Nanobody sequence changes against the copper chaperone CopZ

The target is CopZ, a copper chaperone from Bacillales; the sequence shown may be a single domain of it.

Target sequence: MQNITLKVEGMSCNHCVNAVEGAVGKLGASAKVNLAGKSVAVEYDETKVSAAAIKEAIEDQGYDVVGE

Starting nanobody, numbered sequentially along the chain, as is the target: QVQLVESGGGLVQAGDSLRLACAASGITDGYLIMGWFRQAPGKEREYIARIGAKHGFAYYADSVKGRYTISRDNAKNTAYLQMNSLKPEDTANYYCAAEKRGYDLEGEEYYDYWGQGTQVTVSS

Backbone model:
């Protein structure tokens, strides 16, 4: 299990939380959005899911992953 | 302005396959999240499938999982819905929808753009 915190731009309201956390959840990982901090905390099993896939899933919802 | 045009609907027999297409035009930058919904006579519009904007992660409603496949061709700004093993219960008007930013994986509330629909009729 690994924990990372991603810096994500474009998350401006509570509704984006559902899309971001839902998309990461569909990969089998767990995400918690911090709107004020512009960040997403992710816990995942690195033997099953890559950090790259998690970033791509968030980008697929129209948000920009700008750092780790 | 973004416009969505569905195609590929028609009258088919039970057990047949159909492929729907949704061509997006008027996109100024980036790619859109795209989804398919359907509305059968006398029922509320139902979420079917969603495909992510750039990398193409696909999501499905449980009701069609295993029979339908959503895909996209980013060079053509087109999403496809491959529907296999069609049943009379799949008879509906099928709508393409698109949004720039995701707010709900399965909800229709935040989709900004909608097509006019394409009718699929499945005879027994």
């Amino acid at each position: 299990m690994q924990n990372i915190t991603l810096k994500v731009e474009g998350m401006s309201c509570n509704h984006c939380v559902n899309a971001v956390e839902g998309a990461v959840g569909k990969l089998g990982a767990s995400a918690k959005v911090n709107l004020a901090g512009k960040s997403v905390a992710v816990e995942y099993d690195e033997t099953k899911v890559s950090a790259a896939a998690i970033k791509e899933a968030i980008e697929d919802q129209g948000y920009d992953v700008v750092g780790e | 302005q973004v416009q969505l045009v569905e195609s590929g609907g028609g009258l088919v027999q039970a057990g047949d396959s159909l492929r729907l297409a949704c061509a997006a035009s008027g996109i100024t930058d980036g790619y859109l999240i795209m989804g398919w919904f359907r509305q059968a006579p006398g029922k509320e519009r139902e979420y079917i499938a969603r495909i992510g904007a750039k990398h193409g992660f696909a999501y499905y409603a449980d009701s069609v999982k295993g029979r339908y496949t959503i895909s996209r061709d980013n060079a053509k700004n087109t999403a496809y819905l491959q529907m296999n093993s069609l049943k009379p219960e799949d008879t509906a008007n099928y709508y393409c929808a698109a949004e720039k930013r995701g707010y709900d994986l399965e909800g229709e509330e935040y989709y900004d753009y909608w097509g006019q629909g394409t009718q699929v009729t499945v005879s027994s």

The structures and binding effects described here are all computed predictions, and none of them has been measured.

Trial 1 puts asparagine in place of both Gly52 and Gly56 in CDR2, the nanobody's second binding loop. The pair is predicted to be strongly deleterious. In the parent sequence, Gly52 makes only marginal contact with the target's Asp60, while the backbone of Gly56 hydrogen-bonds to that same residue. With both asparagines present, the model no longer settles on a reliable way of docking, so there are no new contacts to compare. The result does not show which asparagine does the harm, and the parent sequence stays as it is.

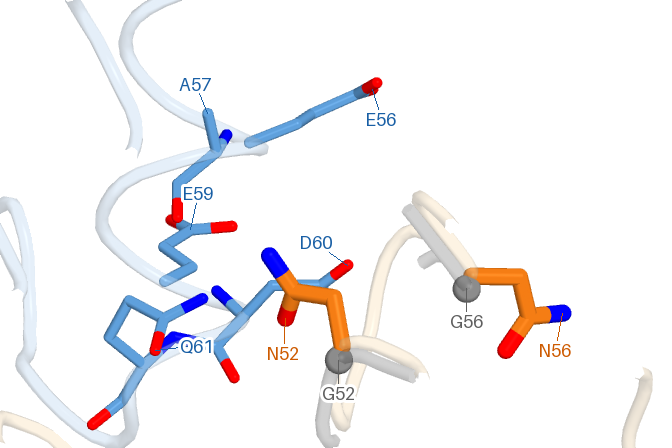
Asparagine in place of Gly52 and Gly56, laid onto the earlier design's pose, with old side chains in gray, new ones in orange and target residues, including Glu56, Asp60 and Gln61, in blue. The close-ups each come from a single predicted structure, whose polar contacts are dashed; only those that persist from model to model count as bonds in the text.

Trial 2 moves to CDR3, the third binding loop, with valine in place of Arg101 and leucine in place of Gly102. This variant far underperforms the parent sequence in silico. The side chain of Arg101 hydrogen-bonds to the backbone of the target's Gly10 and packs against Gly10 and Tyr63. Next to it, the backbone of Gly102 hydrogen-bonds to Gln61 and Tyr63. The variant has no dependable predicted pose. One possible reason is size: valine is much shorter than arginine and may cover Gly10 and Tyr63 poorly. The leucine could matter just as much, and neither change is kept.

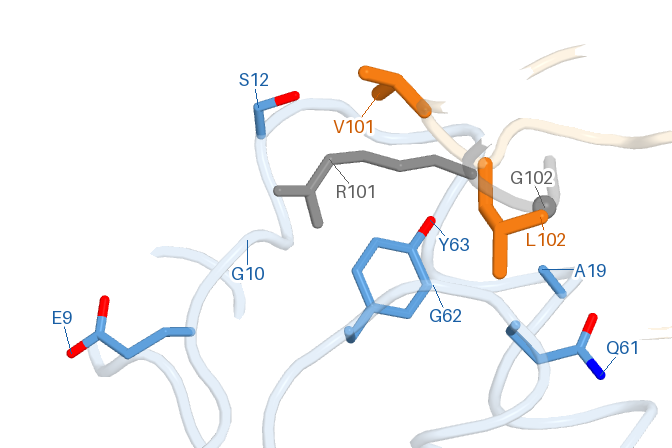
Valine in place of Arg101 and leucine in place of Gly102, with target residues Gly10, Gln61, Gly62 and Tyr63 among those drawn.

Trial 3 returns to the two CDR2 glycines, with phenylalanine in place of Gly52 and proline in place of Gly56. The calculation strongly disfavors the combination. The starting contacts are those of the first trial: a slight touch on the target's Asp60 from Gly52, and a backbone hydrogen bond to it from Gly56. Again no trustworthy pose emerges. Phenylalanine is far bulkier than glycine and may crowd the spot beside Asp60, though the proline may be at fault instead. The parent sequence is unchanged.

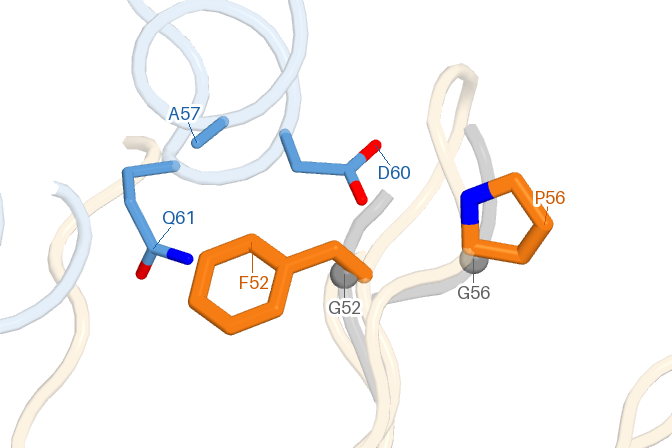
Phenylalanine in place of Gly52 and proline in place of Gly56, laid onto the earlier design's pose, with target residues Ala57, Asp60 and Gln61.

Trial 4 combines tyrosine in place of Phe57 in CDR2 with proline in place of Tyr103 in CDR3. Together they are predicted to destabilize the complex severely. Phe57 packs against the target's Leu27, Glu56, Ala57 and Asp60, and its backbone hydrogen-bonds to Asp60. Tyr103 lies against Cys13 and His15. The model finds no reliable placement for the variant. Tyrosine keeps the ring of phenylalanine but adds a polar hydroxyl, which may suit the greasy surface of Leu27 and Ala57 less well. The proline is an equally plausible culprit, and both changes are dropped.

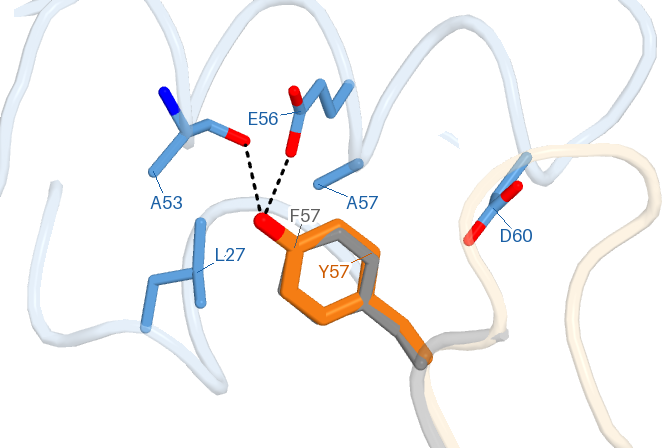
Tyrosine in place of Phe57, with target residues Leu27, Glu56, Ala57 and Asp60 among those drawn.

Trial 5 tests alanine in place of Gly52 together with leucine in place of Tyr103. The outcome is predicted to be very harmful. Alanine is the smallest side chain that can be added to a glycine position, and leucine trades the aromatic ring facing Cys13 and His15 for a smaller, greasy group. The predicted pose is lost all the same. The contacts do not say which change is responsible, and the parent sequence carries on without either.

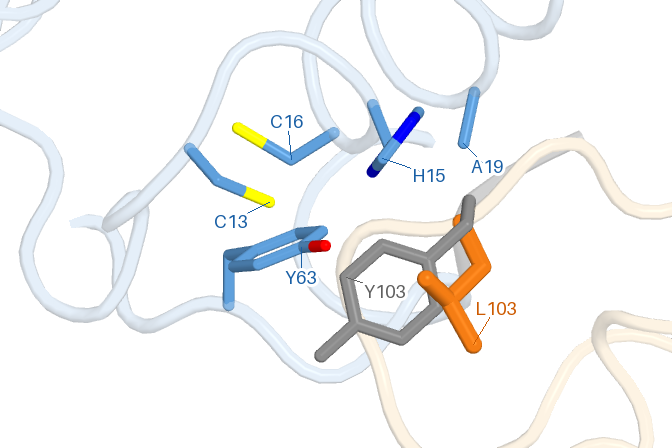
Leucine in place of Tyr103, laid onto the earlier design's pose, with target residues Cys13, His15, Cys16, Ala19 and Tyr63.

Trial 6 has aspartate in place of Gly52 and proline in place of Asp104 in CDR3. It is predicted to be strongly deleterious. Neither original residue does much at this stage: Gly52 grazes the target's Asp60, and Asp104 grazes Ala19. Yet the variant yields no convincing pose. Aspartate at position 52 would bring a negative charge close to the negative Asp60, so repulsion may contribute. The effect of the proline cannot be separated from it, and nothing is carried forward.

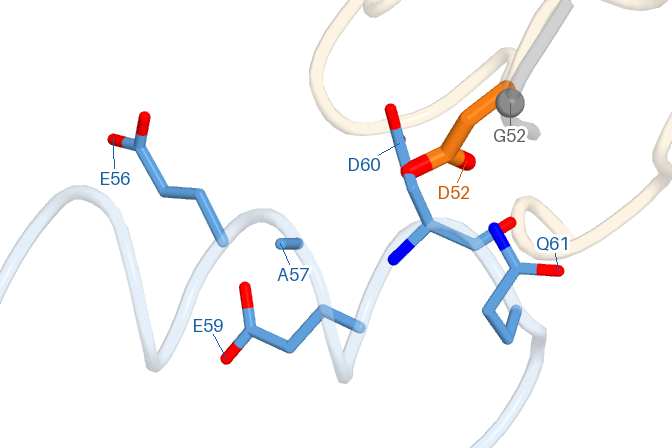
Aspartate in place of Gly52, laid onto the earlier design's pose, with target residues Glu56, Ala57, Glu59, Asp60 and Gln61.

Trial 7 places tryptophan in place of Tyr59 in CDR2 and leucine in place of Tyr110 in CDR3. The double change falls far short of the parent sequence in silico. Tyr59 packs against the target's Ala23 and Lys26, while Tyr110 both packs on His15 and hydrogen-bonds to it. No steady pose is predicted for the variant. Leucine cannot form a side-chain hydrogen bond, so losing that link to His15 may be part of the cost. The tryptophan is not cleared either, and the parent sequence stands.

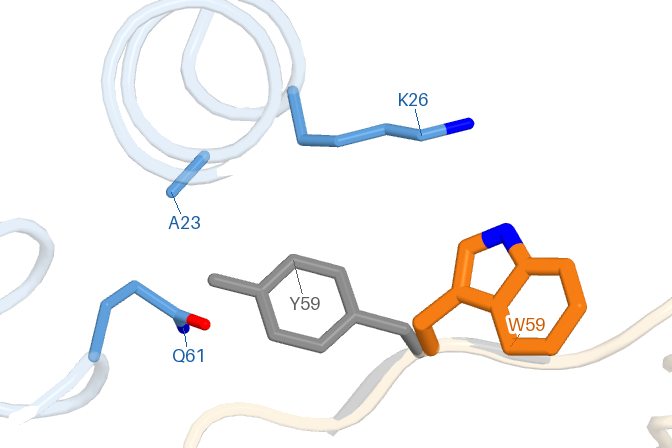
Tryptophan in place of Tyr59, laid onto the earlier design's pose, with target residues Ala23, Lys26 and Gln61.

Trial 8 introduces leucine in place of Gly56 and tyrosine in place of Arg101. The pair is predicted to be beneficial, by a plain margin. Leu56 keeps the backbone hydrogen bond to the target's Asp60 and adds packing on Glu56, Ala57 and Asp60. Tyr101 gives up arginine's hydrogen bond to the backbone of Gly10 but packs on Gly10, Gly62 and Tyr63. Nearby, Lys54 gains packing on Glu56, Glu59 and Asp60, whereas Arg50 loses a hydrogen bond to Gln61 and His55 loses its contacts with Glu56 and Glu59. The added packing probably outweighs these losses. Both changes enter the parent sequence, though their separate shares are unknown.

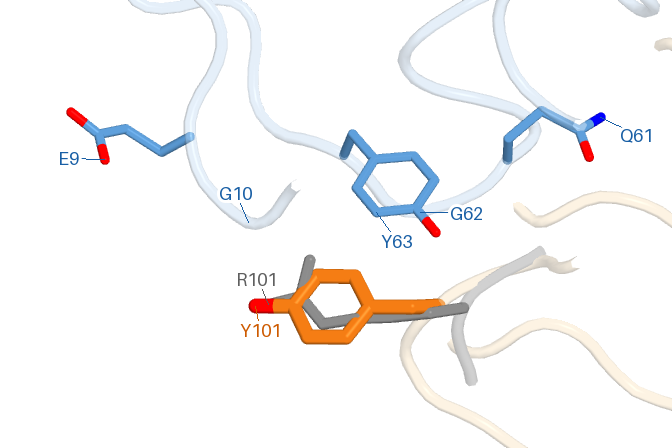
Tyrosine in place of Arg101, with target residues Glu9, Gly10, Gln61, Gly62 and Tyr63.

Trial 9 puts methionine in place of Glu99 and leucine in place of Tyr103, both in CDR3. The calculation clearly favors this variant. Position 99 has no lasting contact with the target before or after the change. At position 103, tyrosine packs on Cys13, His15 and Cys16, and leucine keeps the last two. Since the listed contacts shrink slightly, they do not explain the gain. Met99 and Leu103 both join the parent sequence.

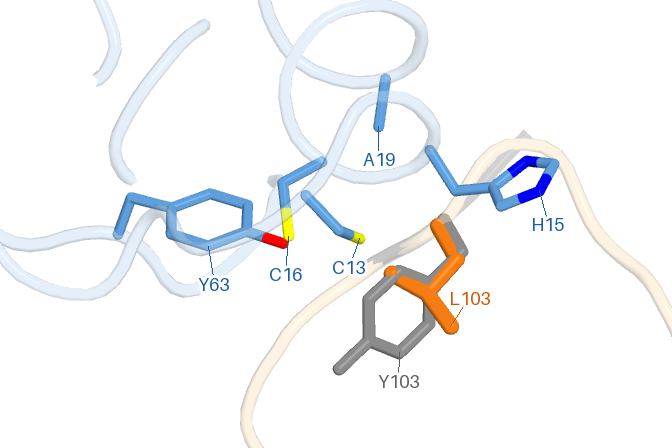
Leucine in place of Tyr103, with target residues Cys13, His15, Cys16, Ala19 and Tyr63.

Trial 10 pairs glutamate in place of Phe57 with leucine in place of Gly102. It is predicted to destabilize the complex to a large degree. In the current parent sequence, Phe57 packs on the target's Ala23, Lys26, Leu27 and Ala57, and its backbone holds Asp60. Gly102 still hydrogen-bonds through its backbone to Gln61 and Tyr63. The variant has no settled pose. Glutamate replaces a greasy ring with a charged chain, a poor match for Leu27 and the alanines, which may explain some of the loss. The leucine may add to it, and neither change is retained.

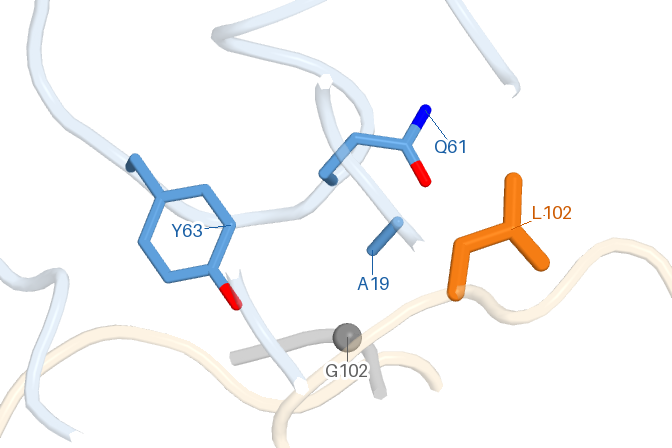
Leucine in place of Gly102, with target residues Ala19, Gln61 and Tyr63.

Trial 11 tries aspartate in place of Phe57 and valine in place of Leu103. The prediction is again heavily unfavorable: the variant far underperforms in silico. Aspartate is both charged and much smaller than phenylalanine, so it is unlikely to replace the packing on Ala23, Lys26, Leu27 and Ala57. Valine is a milder change, one greasy side chain for a slightly smaller one, facing His15 and Cys16. With no reliable pose, the two effects cannot be separated. The parent sequence keeps Phe57 and Leu103.

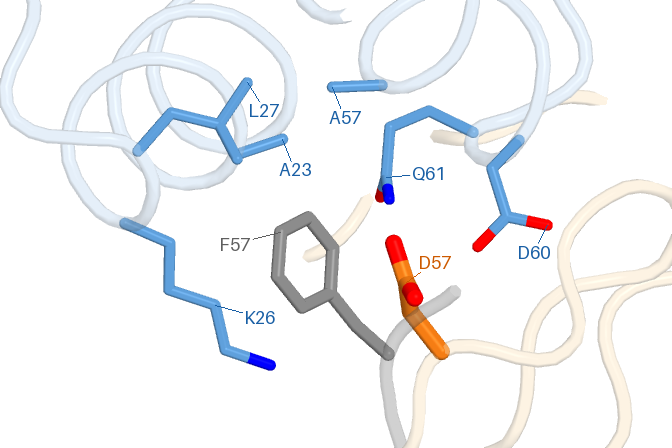
Aspartate in place of Phe57, with target residues Ala23, Lys26, Leu27, Ala57 and Asp60 among those drawn.

Trial 12 sets alanine in place of Gly102 and valine in place of Leu103. This combination is predicted to be helpful, and plainly so. Ala102 preserves the backbone hydrogen bonds to the target's Gln61 and Tyr63 and also packs on Gln61. Val103 still packs on His15 but loses Cys16. Alanine's small side chain probably adds contact without disturbing the backbone bonds, though the valine may share the credit. Both changes are carried forward.

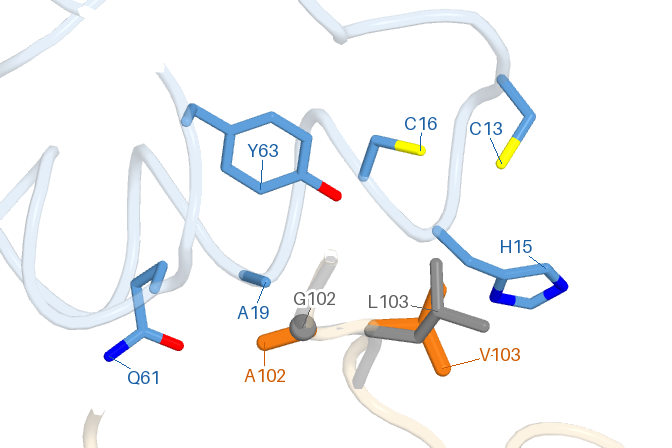
Alanine in place of Gly102 and valine in place of Leu103, with target residues His15, Cys16, Gln61 and Tyr63 among those drawn.

Trial 13 places asparagine in place of Leu56 and arginine in place of Asp104. The pair is predicted to be strongly deleterious. By now Asp104 is well engaged: it hydrogen-bonds to His15, backbone to backbone as well as in a further bond, and it also bonds to and packs on Asn18. Arg104 merely grazes Ala19. Asn56 retains the backbone bond to Asp60 but loses leucine's packing on Glu56, Ala57 and Asp60. Lys54 loses its packing on the acidic residues too, while Arg50 and His55 regain their older contacts with Gln61, Glu56 and Glu59. The losses at both changed positions fit the result, but their shares remain unclear. Leu56 and Asp104 stay.

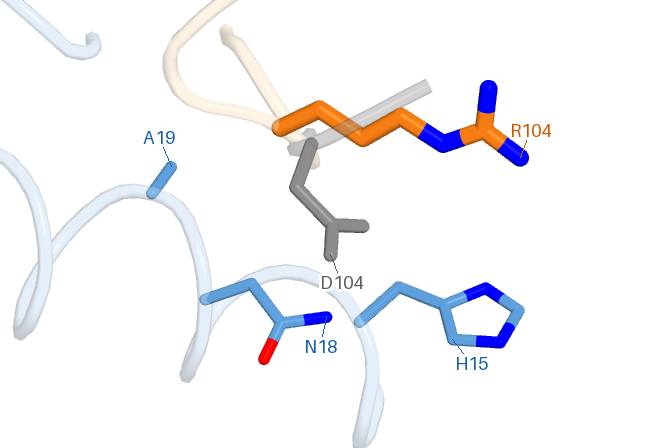
Arginine in place of Asp104, with target residues His15, Asn18 and Ala19.

Trial 14 tests asparagine in place of Lys54 and histidine in place of Val103. It is predicted to be harmful, clearly but less drastically than many other variants. Lys54 packs on the target's Glu56, Glu59 and Asp60, and its backbone hydrogen-bonds to Asp60. Asn54 keeps only the backbone bond. Being shorter and uncharged, it probably suits this acidic patch less well. His103 still packs on the target's His15, so the contacts show no loss there, though a contribution cannot be excluded. Neither change is adopted.

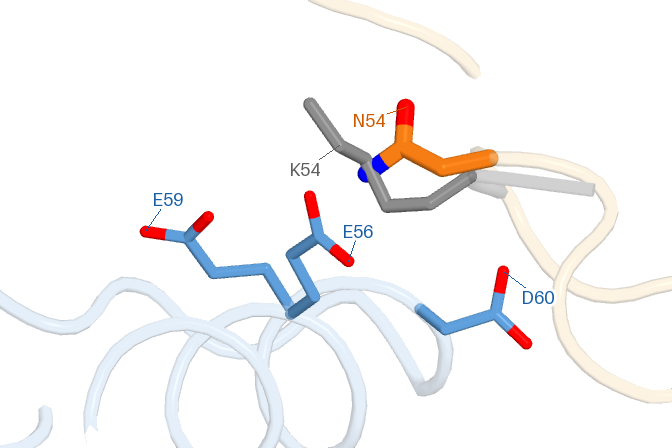
Asparagine in place of Lys54, with target residues Glu56, Glu59 and Asp60.

Trial 15 uses histidine twice, in place of Gly52 and in place of Asp104. The calculation strongly disfavors the result. Gly52 offers only its faint touch on Asp60, whereas Asp104 holds His15 and Asn18 through hydrogen bonds. The model gives no firm pose for the variant. Histidine lacks aspartate's negative charge and may not reproduce its bonds, but the bulk added at position 52 could be equally costly. The parent sequence remains in place.

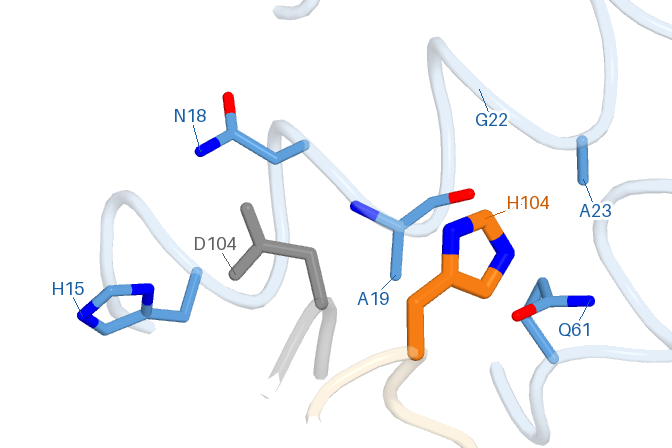
Histidine in place of Asp104, laid onto the earlier design's pose, with target residues His15, Asn18 and Ala19 among those drawn.

Trial 16 has glutamate in place of Tyr59 and serine in place of Val103. Together they are predicted to be severely harmful. Tyr59 packs on the target's Lys26 and hydrogen-bonds to Gln61. Glu59 forms a salt bridge with Lys26 instead, and Ser103 still packs on His15. The new charge pair apparently does not make up for the lost aromatic packing and the bond to Gln61, although the more polar serine may also weigh against the variant. Both changes are rejected.

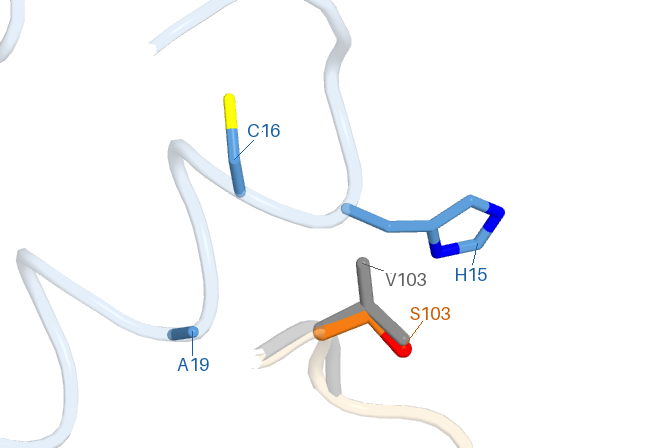
Serine in place of Val103, with target residues His15, Cys16 and Ala19.

Trial 17 combines asparagine in place of Lys54 with valine in place of Phe57. The variant is predicted to destabilize the complex strongly. It touches two neighboring contacts at once: the lysine on the acidic patch of Glu56, Glu59 and Asp60, and the phenylalanine on Ala23, Lys26, Leu27 and Ala57. No dependable pose results. Valine is greasy but much smaller than phenylalanine, and may leave part of that surface uncovered. The parent sequence keeps both original residues.

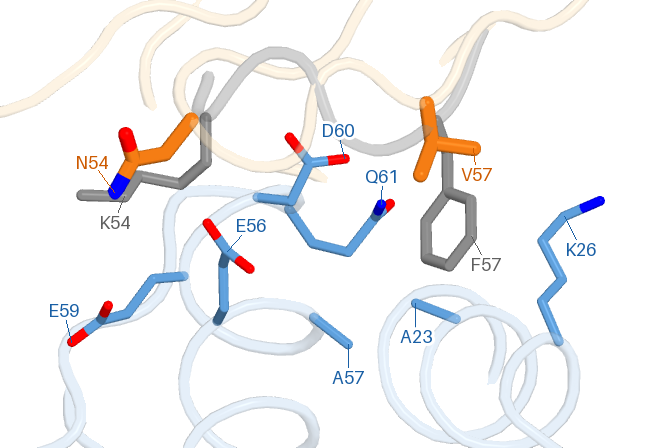
Asparagine in place of Lys54 and valine in place of Phe57, laid onto the earlier design's pose, with target residues Ala23, Lys26, Ala57 and Asp60 among those drawn.

The best design overall is the parent sequence as it stands after Trial 12. It carries Leu56, Met99, Tyr101, Ala102 and Val103, and it is predicted to be far better than the starting nanobody, with a confidently modelled interface.

Final nanobody: QVQLVESGGGLVQAGDSLRLACAASGITDGYLIMGWFRQAPGKEREYIARIGAKHLFAYYADSVKGRYTISRDNAKNTAYLQMNSLKPEDTANYYCAAMKYAVDLEGEEYYDYWGQGTQVTVSS

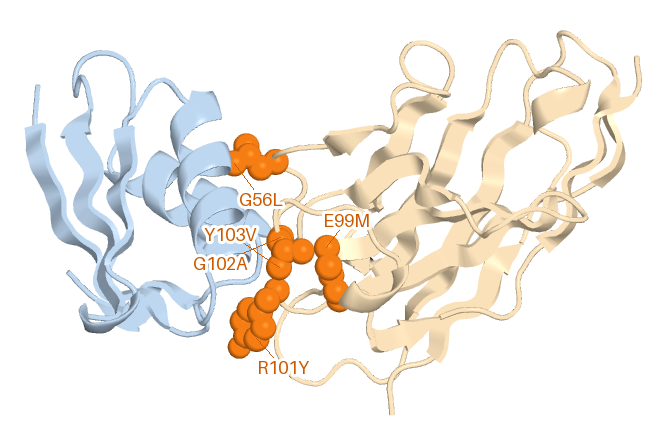
The whole final complex, with the target in pale blue, the nanobody in pale orange and the side chains that differ from the start as orange spheres.

For this target, the predictions favor a binder that uses CDR2 and CDR3 together. In CDR2, position 57 calls for phenylalanine against Ala23, Lys26, Leu27 and Ala57; tyrosine, glutamate, aspartate and valine all appear in failed variants, though always alongside another change. Position 56 favors a greasy leucine over asparagine or proline. Position 54 suits a long, positive lysine facing Glu56, Glu59 and Asp60. Tyrosine is the best residue seen at position 59, and glutamate's salt bridge with Lys26 looks like a poor exchange. Gly52 is best left alone: every side chain tried there accompanies a large predicted loss, even alanine, though never as a single change.

In CDR3, position 101 favors a broad aromatic tyrosine over Gly10, Gly62 and Tyr63. Position 102 needs a small residue that preserves the backbone bonds to Gln61 and Tyr63; alanine does well, while leucine fails in both of its pairings. Position 103 accepts a modest greasy side chain against His15, with valine in the best design and no support for proline, histidine or serine. Asp104 should stay for its bonds to His15 and Asn18, and Tyr110 is also safer kept. The benefit of Met99 remains unexplained by contacts. Because all the changes come in pairs, these preferences are guides rather than proven single-residue effects.